The target is a TIGR00730 family Rossmann fold protein from Eubacterium sp.: MAFACVFCSASKSIDKGYIYEAEKVGEILSEYGYDLVYGGDKVGLMGAISQSMKKNNSKIVGVCVKDMYYEEKYNENCDEIVICDGLSERKQCMKKMADLFLVLPGGIGTLDELIEVISEKKLGYMKQTIIIYDSKGIYDEFFFGIENLIKEKFIKSDIRTLWYRVSDLKSLINMLDREKMKQV

The starting binder is a nanobody (VHH): QVQLQESGGGLVQAGGSLRLSCAASGGIFSRNPMGWFRQAPGKEREFVAASGKIVDLPYYADSVRGRFTISRDNAKNTVYLEMNSLKPEDTAVYYCAALKHLYEGSTDPEDVDFWGQGTQVTVSS

A model of the two together, with the target as the first chain:
Amino acid sequence: MAFACVFCSASKSIDKGYIYEAEKVGEILSEYGYDLVYGGDKVGLMGAISQSMKKNNSKIVGVCVKDMYYEEKYNENCDEIVICDGLSERKQCMKKMADLFLVLPGGIGTLDELIEVISEKKLGYMKQTIIIYDSKGIYDEFFFGIENLIKEKFIKSDIRTLWYRVSDLKSLINMLDREKMKQV
Amino acid sequence: QVQLQESGGGLVQAGGSLRLSCAASGGIFSRNPMGWFRQAPGKEREFVAASGKIVDLPYYADSVRGRFTISRDNAKNTVYLEMNSLKPEDTAVYYCAALKHLYEGSTDPEDVDFWGQGTQVTVSS
């Protein structure tokens, strides 16, 4: 059984187009046999992907901080919930379970998680594939910032090999096909 | 009817090993993460180890990490605590527990849904 660790937004006020894409991404992950480990929220993209994958018979593991539990913001429909003292512990739990990282649109917490897994992969602490799904270009300026750091030689250009940005469902499917072939 | 039944306790010399078992009934095993607590004479009940129902990521108290191993047998609805390199300080009544949720690090007794009856472990010097 393989886990996809998904980093994404729990914001309620985002465009429905992002919601529909998260639902479709969830369907595809379930079709490829992934279970879910994610931030445990029941709203936004977190809600969309977890509900989609559960509907498609994936096991859903939510990883929550204590504040989220006390505020009853966690997704009670998860098959299992892990409660952590803080954000560092939550990220560690999620990373330890992951066979694949998938990043959907999100804010500063999502970028924190993305940069952490990139940094650990750069240092050789992990080997998992990192896929960034961004059909609407919401991360374009962030990656232009990374390119400037490469230009100014604060980052070596081989960092680009550590992740895969995909902009549509066909490209995501192609990446998952490649990931499945590595298991041979 | 919800039941947790521990077995495998006893007397052992320091440096020895014991394996505790806890059989769960009433659907607990499929619904709850499972764990072990212990209570030494004159002390409060304290967390020992926990394992999730689908999360293969066990958690241990610092005092037992590296010496104790928690495991699950889903076919037998049984959780185990393998205790190695036992010390006199490990002497306690050990309780099987069904947890509300899996907690990273340790679990407070208040977050236990069901307790077993306990089994005595005595480690002689």
């Amino acid at each position: 059984m393989a886990f996809a660790c998904v980093f994404c937004s729990a914001s309620k006020s985002i465009d429905k187009g992002y919601i529909y894409e998260a639902e479709k991404v969830g369907e595809i992950l379930s079709e490829y046999g992934y279970d879910l480990v994610y931030g445990g929220d029941k709203v936004g993209l977190m809600g969309a992907i977890s509900q989609s994958m559960k509907k498609n018979n994936s096991k859903i593991v939510g990883v929550c901080v204590k504040d989220m539990y006390y505020e009853e913001k966690y997704n009670e429909n998860c098959d299992e919930i892990v409660i952590c003292d803080g954000l560092s512990e939550r990220k560690q739990c999620m990373k330890k379970m992951a066979d694949l990282f998938l990043v959907l649109p999100g804010g500063i917490g999502t970028l924190d998680e993305l940069i952490e897994v990139i940094s650990e992969k750069k240092l050789g602490y992990m080997k998992q594939t990192i896929i960034i799904y961004d059909s609407k270009g919401i991360y374009d300026e962030f990656f232009f910032g990374i390119e400037n750091l490469i230009k100014e030689k604060f980052i070596k250009s081989d960092i680009r090999t550590l992740w895969y940005r995909v902009s549509d469902l066909k490209s995501l499917i192609n990446m998952l096909d490649r990931e499945k072939m590595k298991q041979v | 009817q919800v039941q947790l039944q521990e077995s495998g306790g006893g007397l052992v010399q320091a440096g020895g090993s014991l394996r505790l078992s806890c059989a769960a009934s009433g659907g607990i095993f499929s619904r709850n993460p499972m764990g072990w607590f212990r209570q030494a004479p004159g002390k409060e009940r304290e967390f020992v180890a926990a394992s999730g129902k689908i999360v293969d990521l066990p958690y241990y108290a610092d005092s037992v990490r590296g010496r104790f191993t928690i495991s699950r047998d889903n076919a037998k609805n049984t959780v185990y605590l393998e205790m190695n390199s036992l010390k006199p300080e490990d002497t306690a009544v050990y309780y099987c527990a069904a947890l509300k949720h899996l907690y990273e690090g340790s679990t407070d007794p208040e977050d236990v849904d069901f307790w077993g009856q306990g089994t005595q472990v005595t480690v002689s010097s």

The site centres on the target strand from E80 to C84 and the helices and loops around it. The binder's CDR3 pairs with this strand, backbone to backbone, at I81 and I83. Its CDR2 hydrogen bonds to target D79 and E80 and rests against K59, V61, K96 and M97. Residues are numbered sequentially along each chain, not by an antibody scheme. All structures and outcomes here are computed, and none has been checked by experiment.

## Candidate 1: K100F

What happens when K100F puts an aromatic ring in the binder's CDR3? Predicted binding is sharply reduced, and the nanobody can no longer be placed reliably on the target. K100 has no lasting target contact, so lost contacts do not explain this. The lysine may instead support the loop's shape.

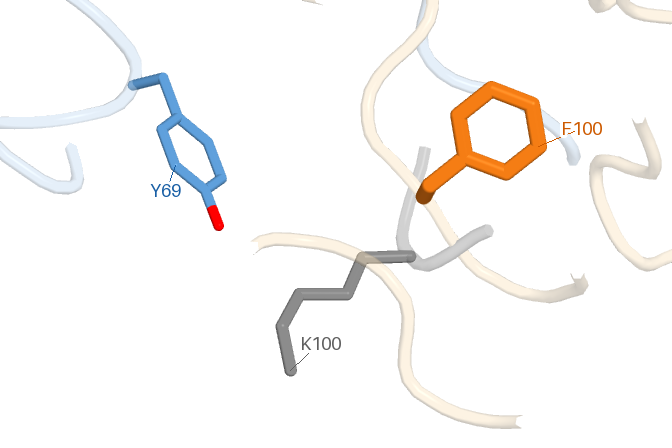
K100F near target Y69, with the variant laid onto the earlier design's pose, the old side chain in gray, the new in orange and the target in blue. Dashes in these pictures mark polar contacts in a single prediction; the text follows the consensus of the predictions, so the two can differ.

## Candidate 2: Y103F

Does it matter if Y103F removes a hydroxyl from CDR3? Predicted binding is improved, and the substitution is carried forward. Tyrosine lies against target I83, whereas phenylalanine reaches both I83 and Y69, although binder L102 loses touch with target V82. A wholly nonpolar ring probably suits this hydrophobic patch better.

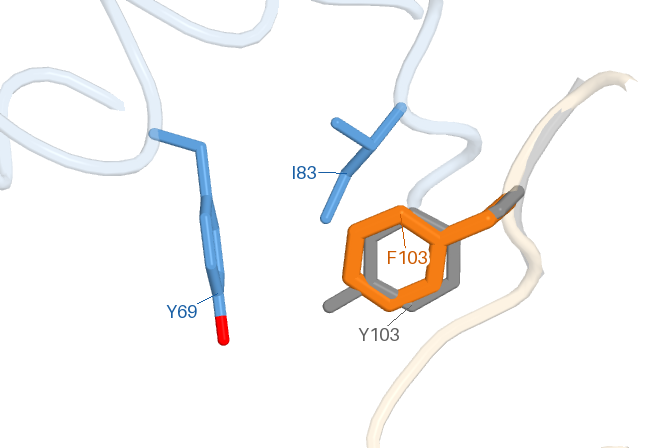
Y103F beside target Y69 and I83.

## Candidate 3: V55Y and E104R

How does the binder fare with V55Y in CDR2 and E104R in CDR3? The pair reduces predicted binding and is dropped. R104 keeps the backbone bond to target I83, forms a salt bridge with E89 and adds contacts with V82 and C93.

Y55 reaches target F3 and the backbone of K96, but gives up valine's contacts with V61, E80 and V82, including its backbone bond to E80. Those losses may outweigh the new charge pair, though neither substitution is tested alone.

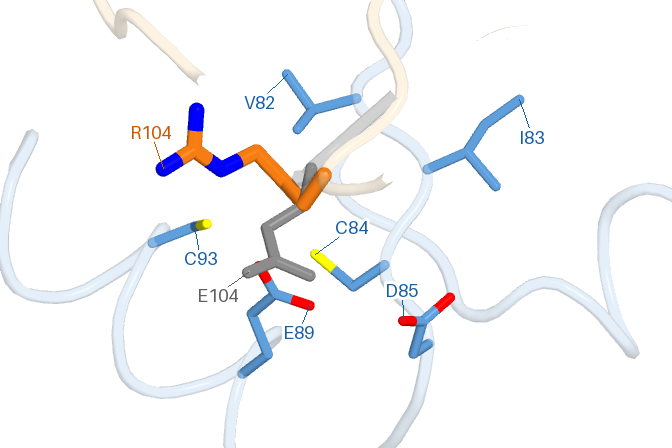
E104R with target V82, I83, C84, D85, E89 and C93.

## Candidate 4: I54H

What does I54H, a more polar side chain in CDR2, do? It greatly reduces predicted binding. Histidine keeps the backbone bond to target E80 and still meets K59 and D79, but loses isoleucine's packing against F3, V61 and E80. A flat, polar ring seems a poor substitute beside the nonpolar F3 and V61.

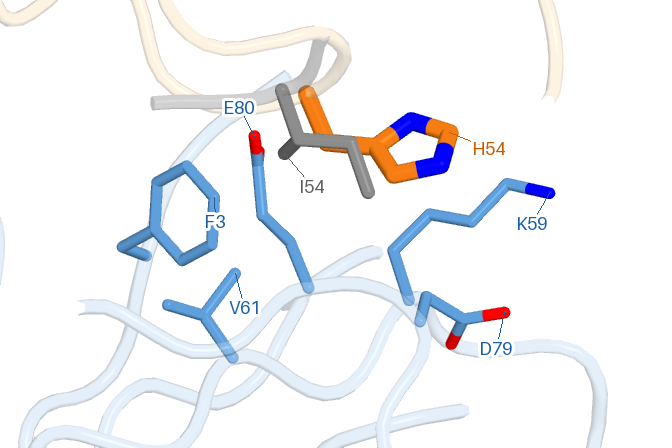
I54H among target F3, K59, V61, D79 and E80.

## Candidate 5: D111E

Can the extra methylene of D111E in CDR3 make a difference? Predicted binding is improved, making this the best design so far. Aspartate only grazes target Y69, while glutamate hydrogen bonds to it. The charge is the same, so longer reach is the likely reason.

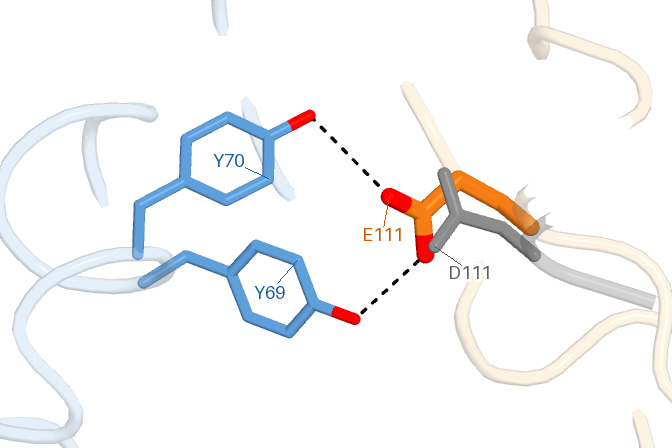
D111E near target Y69 and Y70.

## Candidate 6: P33N

What follows when P33N replaces a proline in CDR1? Predicted binding is reduced by a wide margin. Asparagine makes fuller contact with target E80 than proline does, and binder E111 settles against target Y69. However, binder V55 and L57 lose target V82 and M97, respectively. The rigid proline may help position neighbouring CDR2.

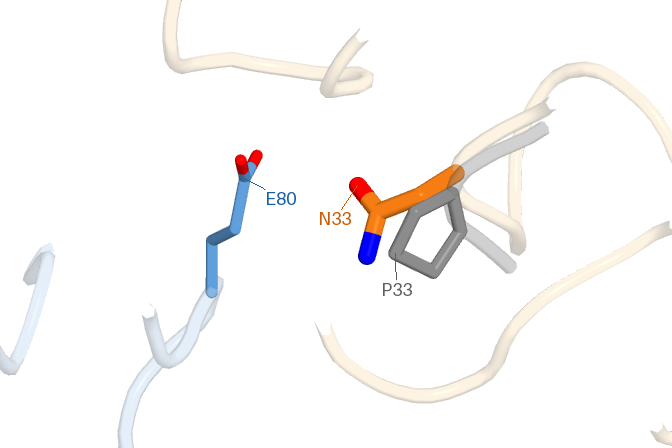
P33N beside target E80.

## Candidate 7: L102Y

How does the strand-pairing part of CDR3 respond to L102Y? This candidate has reduced predicted binding. Tyrosine gains contact with target V82 and keeps the backbone bond to I83, but the bond to I81 is lost. Binder V55 also parts from target V61, and binder L57 from target M97. Fitting in the ring may disturb both loops.

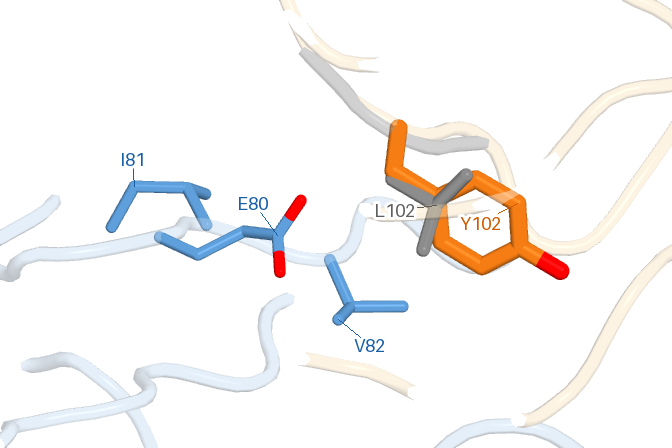
L102Y with target E80, I81 and V82.

## Candidate 8: I54P and L102V

What if I54P in CDR2 comes together with L102V in CDR3? Predicted binding is severely reduced, and no dependable bound arrangement emerges. Both original residues make backbone bonds, I54 to target E80 and L102 to target I81 and I83. Proline lacks an amide hydrogen and restricts the backbone, which could break the CDR2 attachment, but its effect cannot be separated from valine's.

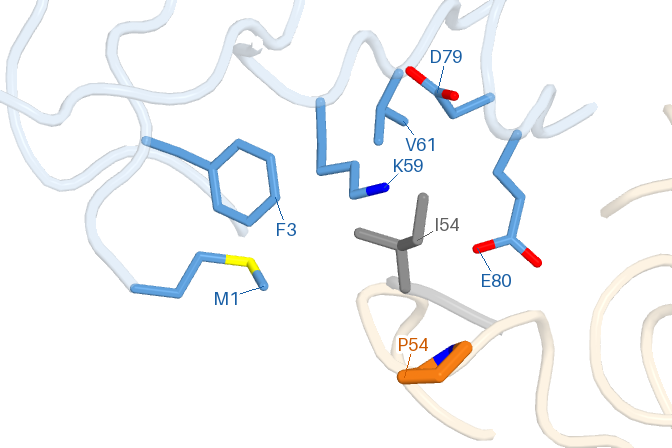
I54P laid onto the earlier design's pose, near target F3, K59, V61, D79 and E80.

## Candidate 9: G52I and L57V

Where do G52I and L57V, both in CDR2, leave the design? They leave it with greatly reduced predicted binding and an uncertain position on the target. G52 sits just within reach of target E80, where isoleucine may not fit. L57 leans on target K96 and M97, which the shorter valine may miss. Either or both could be responsible.

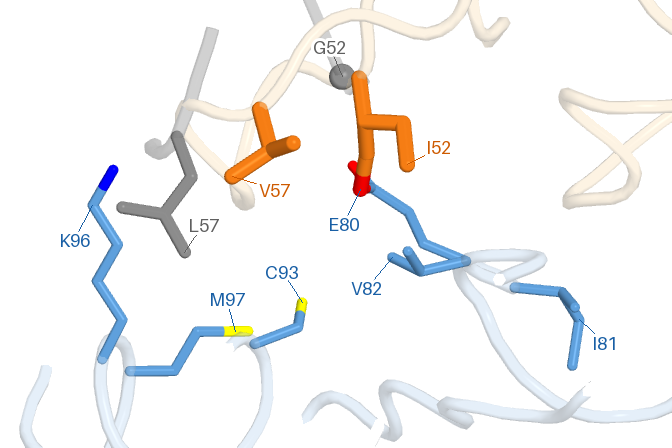
L57V and G52I with target E80, I81, V82, C93, K96 and M97.

## Candidate 10: P33V

How does a small nonpolar replacement, P33V, do in CDR1? Predicted binding is reduced, though less than with asparagine. Valine, like proline, only brushes target E80, yet binder L57 again loses target M97. That shared loss supports the idea that proline acts through the binder's shape.

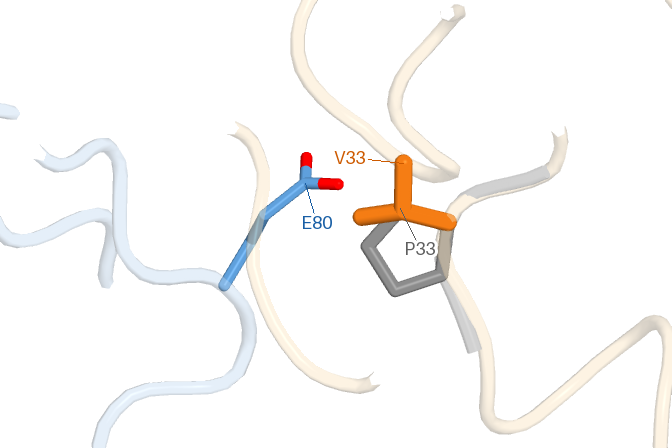
P33V beside target E80.

## Candidate 11: F103L

What comes of trading a CDR3 ring for a branched chain with F103L? The result is a large reduction in predicted binding. In the best design so far, F103 spans target K66, Y69 and I83, while leucine retains only I83. Hydrophobicity alone appears insufficient without the ring's breadth.

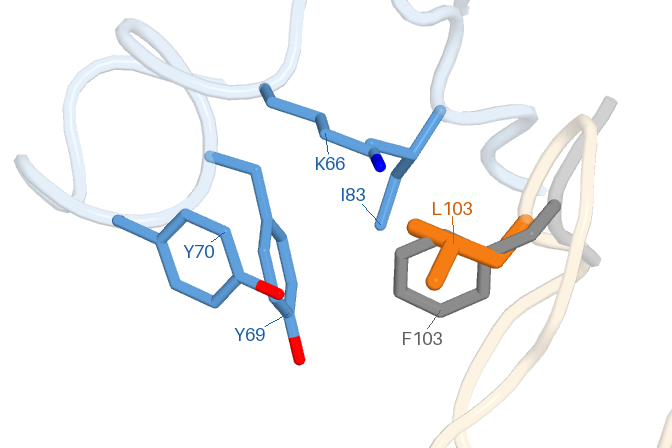
F103L facing target K66, Y69, Y70 and I83.

## Candidate 12: P58T and E104T

What is the effect of P58T in CDR2 combined with E104T in CDR3? Together they improve predicted binding, and both are kept. T104 preserves the backbone bond to target I83 and the contact with C84, and now hydrogen bonds to E89. It also removes a negative charge close to target D85, plausibly easing repulsion.

Elsewhere, binder E111 gains packing against target Y69, while binder I54 loses target K59 and V61. Position 58 makes no persistent contact before or after. The contacts thus point toward E104T, but an indirect contribution from P58T remains possible.

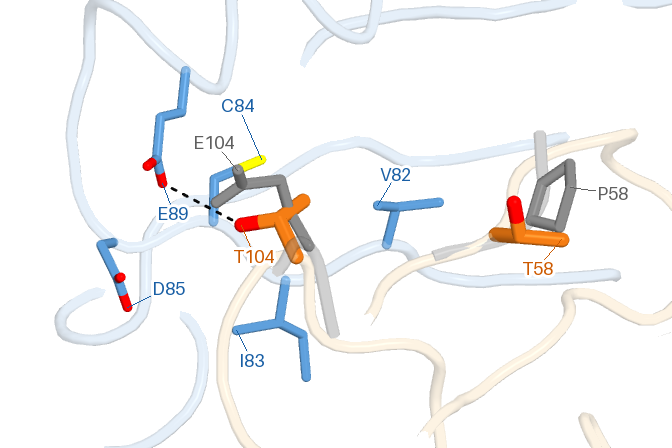
E104T and P58T with target V82, I83, C84, D85 and E89.

## Candidate 13: G105S

Does adding a small polar side chain to CDR3 with G105S change anything? Predicted binding is essentially unchanged, so glycine stays. Serine hydrogen bonds to target K66 and D85, where glycine has no stable contact. The new bonds may only repay the cost of taking these polar groups out of water.

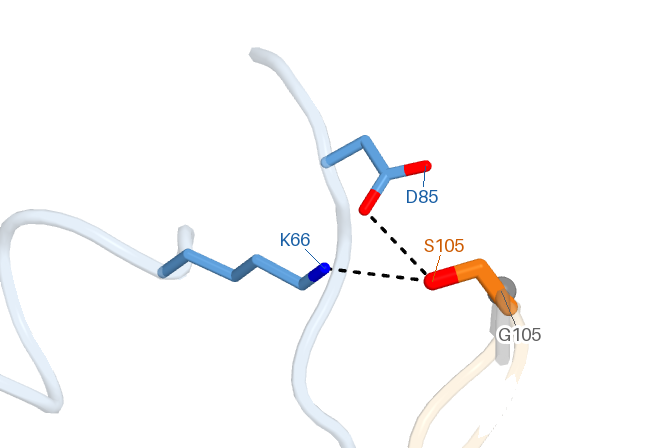
G105S near target K66 and D85.

## Candidate 14: D108R

What does the charge reversal D108R do in CDR3? It leaves predicted binding about the same and is not kept. Aspartate scarcely reaches target Y70, whereas arginine hydrogen bonds to it. Restraining a long, flexible side chain may offset that gain.

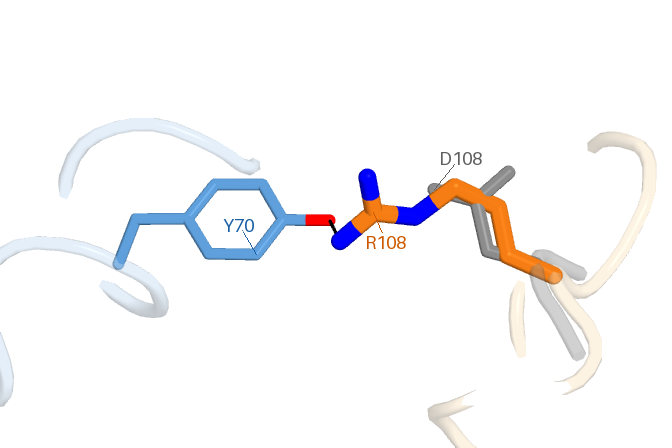
D108R beside target Y70.

## Candidate 15: F103L

How does F103L behave now that the binder carries T58 and T104? Once more, predicted binding is strongly reduced. Leucine holds target I83 but loses K66 and Y69, and binder E111 also loses its packing against Y69. Binder I54 regains target K59, evidently without compensating.

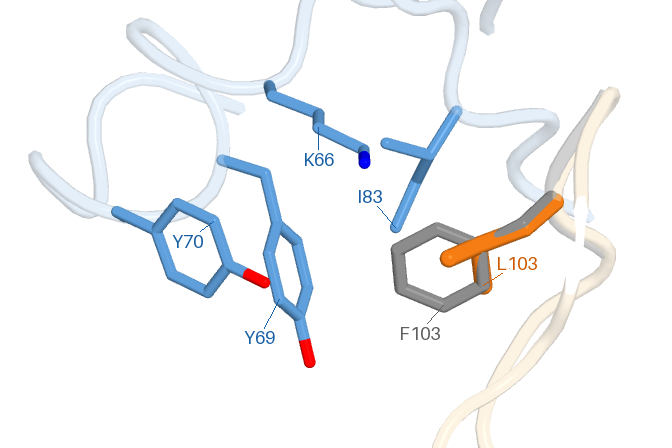
F103L with target K66, Y69, Y70 and I83.

## Candidate 16: L102I

Does moving a side chain's branch point with L102I matter in CDR3? Predicted binding is reduced, so leucine remains. Isoleucine keeps the backbone bonds to target I81 and I83 and adds contact with V82, while binder V55 loses packing against target E80. The local contacts do not explain the decline, though a small shift in CDR2 might.

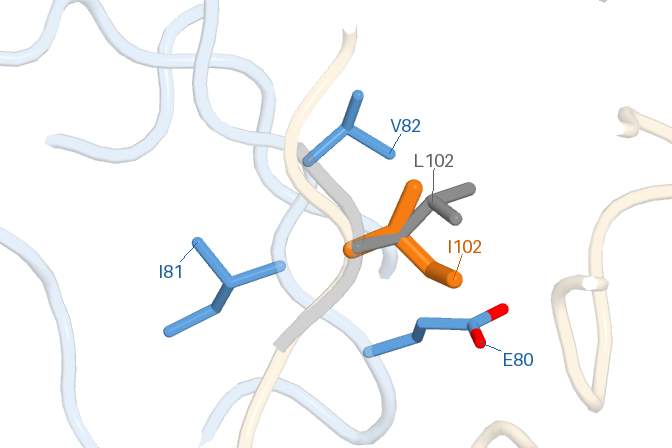
L102I alongside target E80, I81 and V82.

## What this target wants

The best design overall is candidate 12, which carries P58T, Y103F, E104T and D111E. Its modelled interface is confident, and predicted binding is greatly improved over the start.

Its sequence is: QVQLQESGGGLVQAGGSLRLSCAASGGIFSRNPMGWFRQAPGKEREFVAASGKIVDLTYYADSVRGRFTISRDNAKNTVYLEMNSLKPEDTAVYYCAALKHLFTGSTDPEEVDFWGQGTQVTVSS

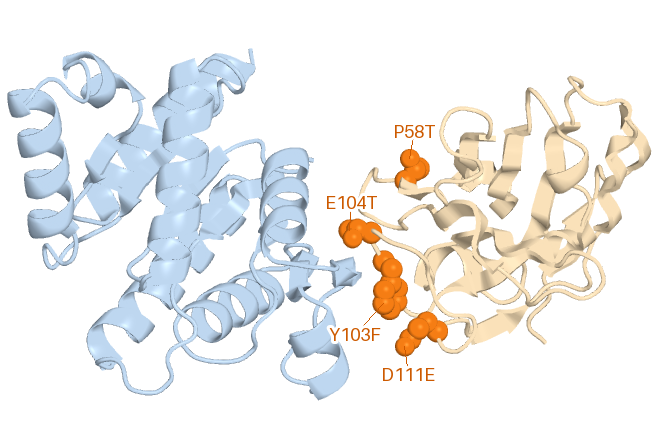
The whole final complex, with the target in pale blue, the binder in pale orange and the side chains that differ from the start as orange spheres.

The predictions favor a binder that grips the target strand through backbone hydrogen bonds. Binder K53, I54 and V55 hold target E80, while binder L102 and T104 pair with the stretch from target I81 to I83. In CDR2, the favored design keeps aliphatic side chains at 54, 55 and 57, with V55 and L57 covering target M97. At binder position 102, leucine does better than tyrosine or isoleucine.

Around target Y69, the predictions favor phenylalanine at binder position 103 and the reach of glutamate at 111, alongside the binder's unaltered H101. Near the target's acidic D85 and E89, they favor a small, neutral hydrogen-bonding residue at binder position 104, although threonine is only tested together with P58T.

They argue against losing the ring at binder position 103, putting histidine at 54, or casually replacing binder residues such as P33 and K100, which may shape the loops while making little contact themselves. Extra hydrogen bonds from binder positions 105 and 108 bring no predicted gain, so a new contact is not by itself a reason to keep a substitution.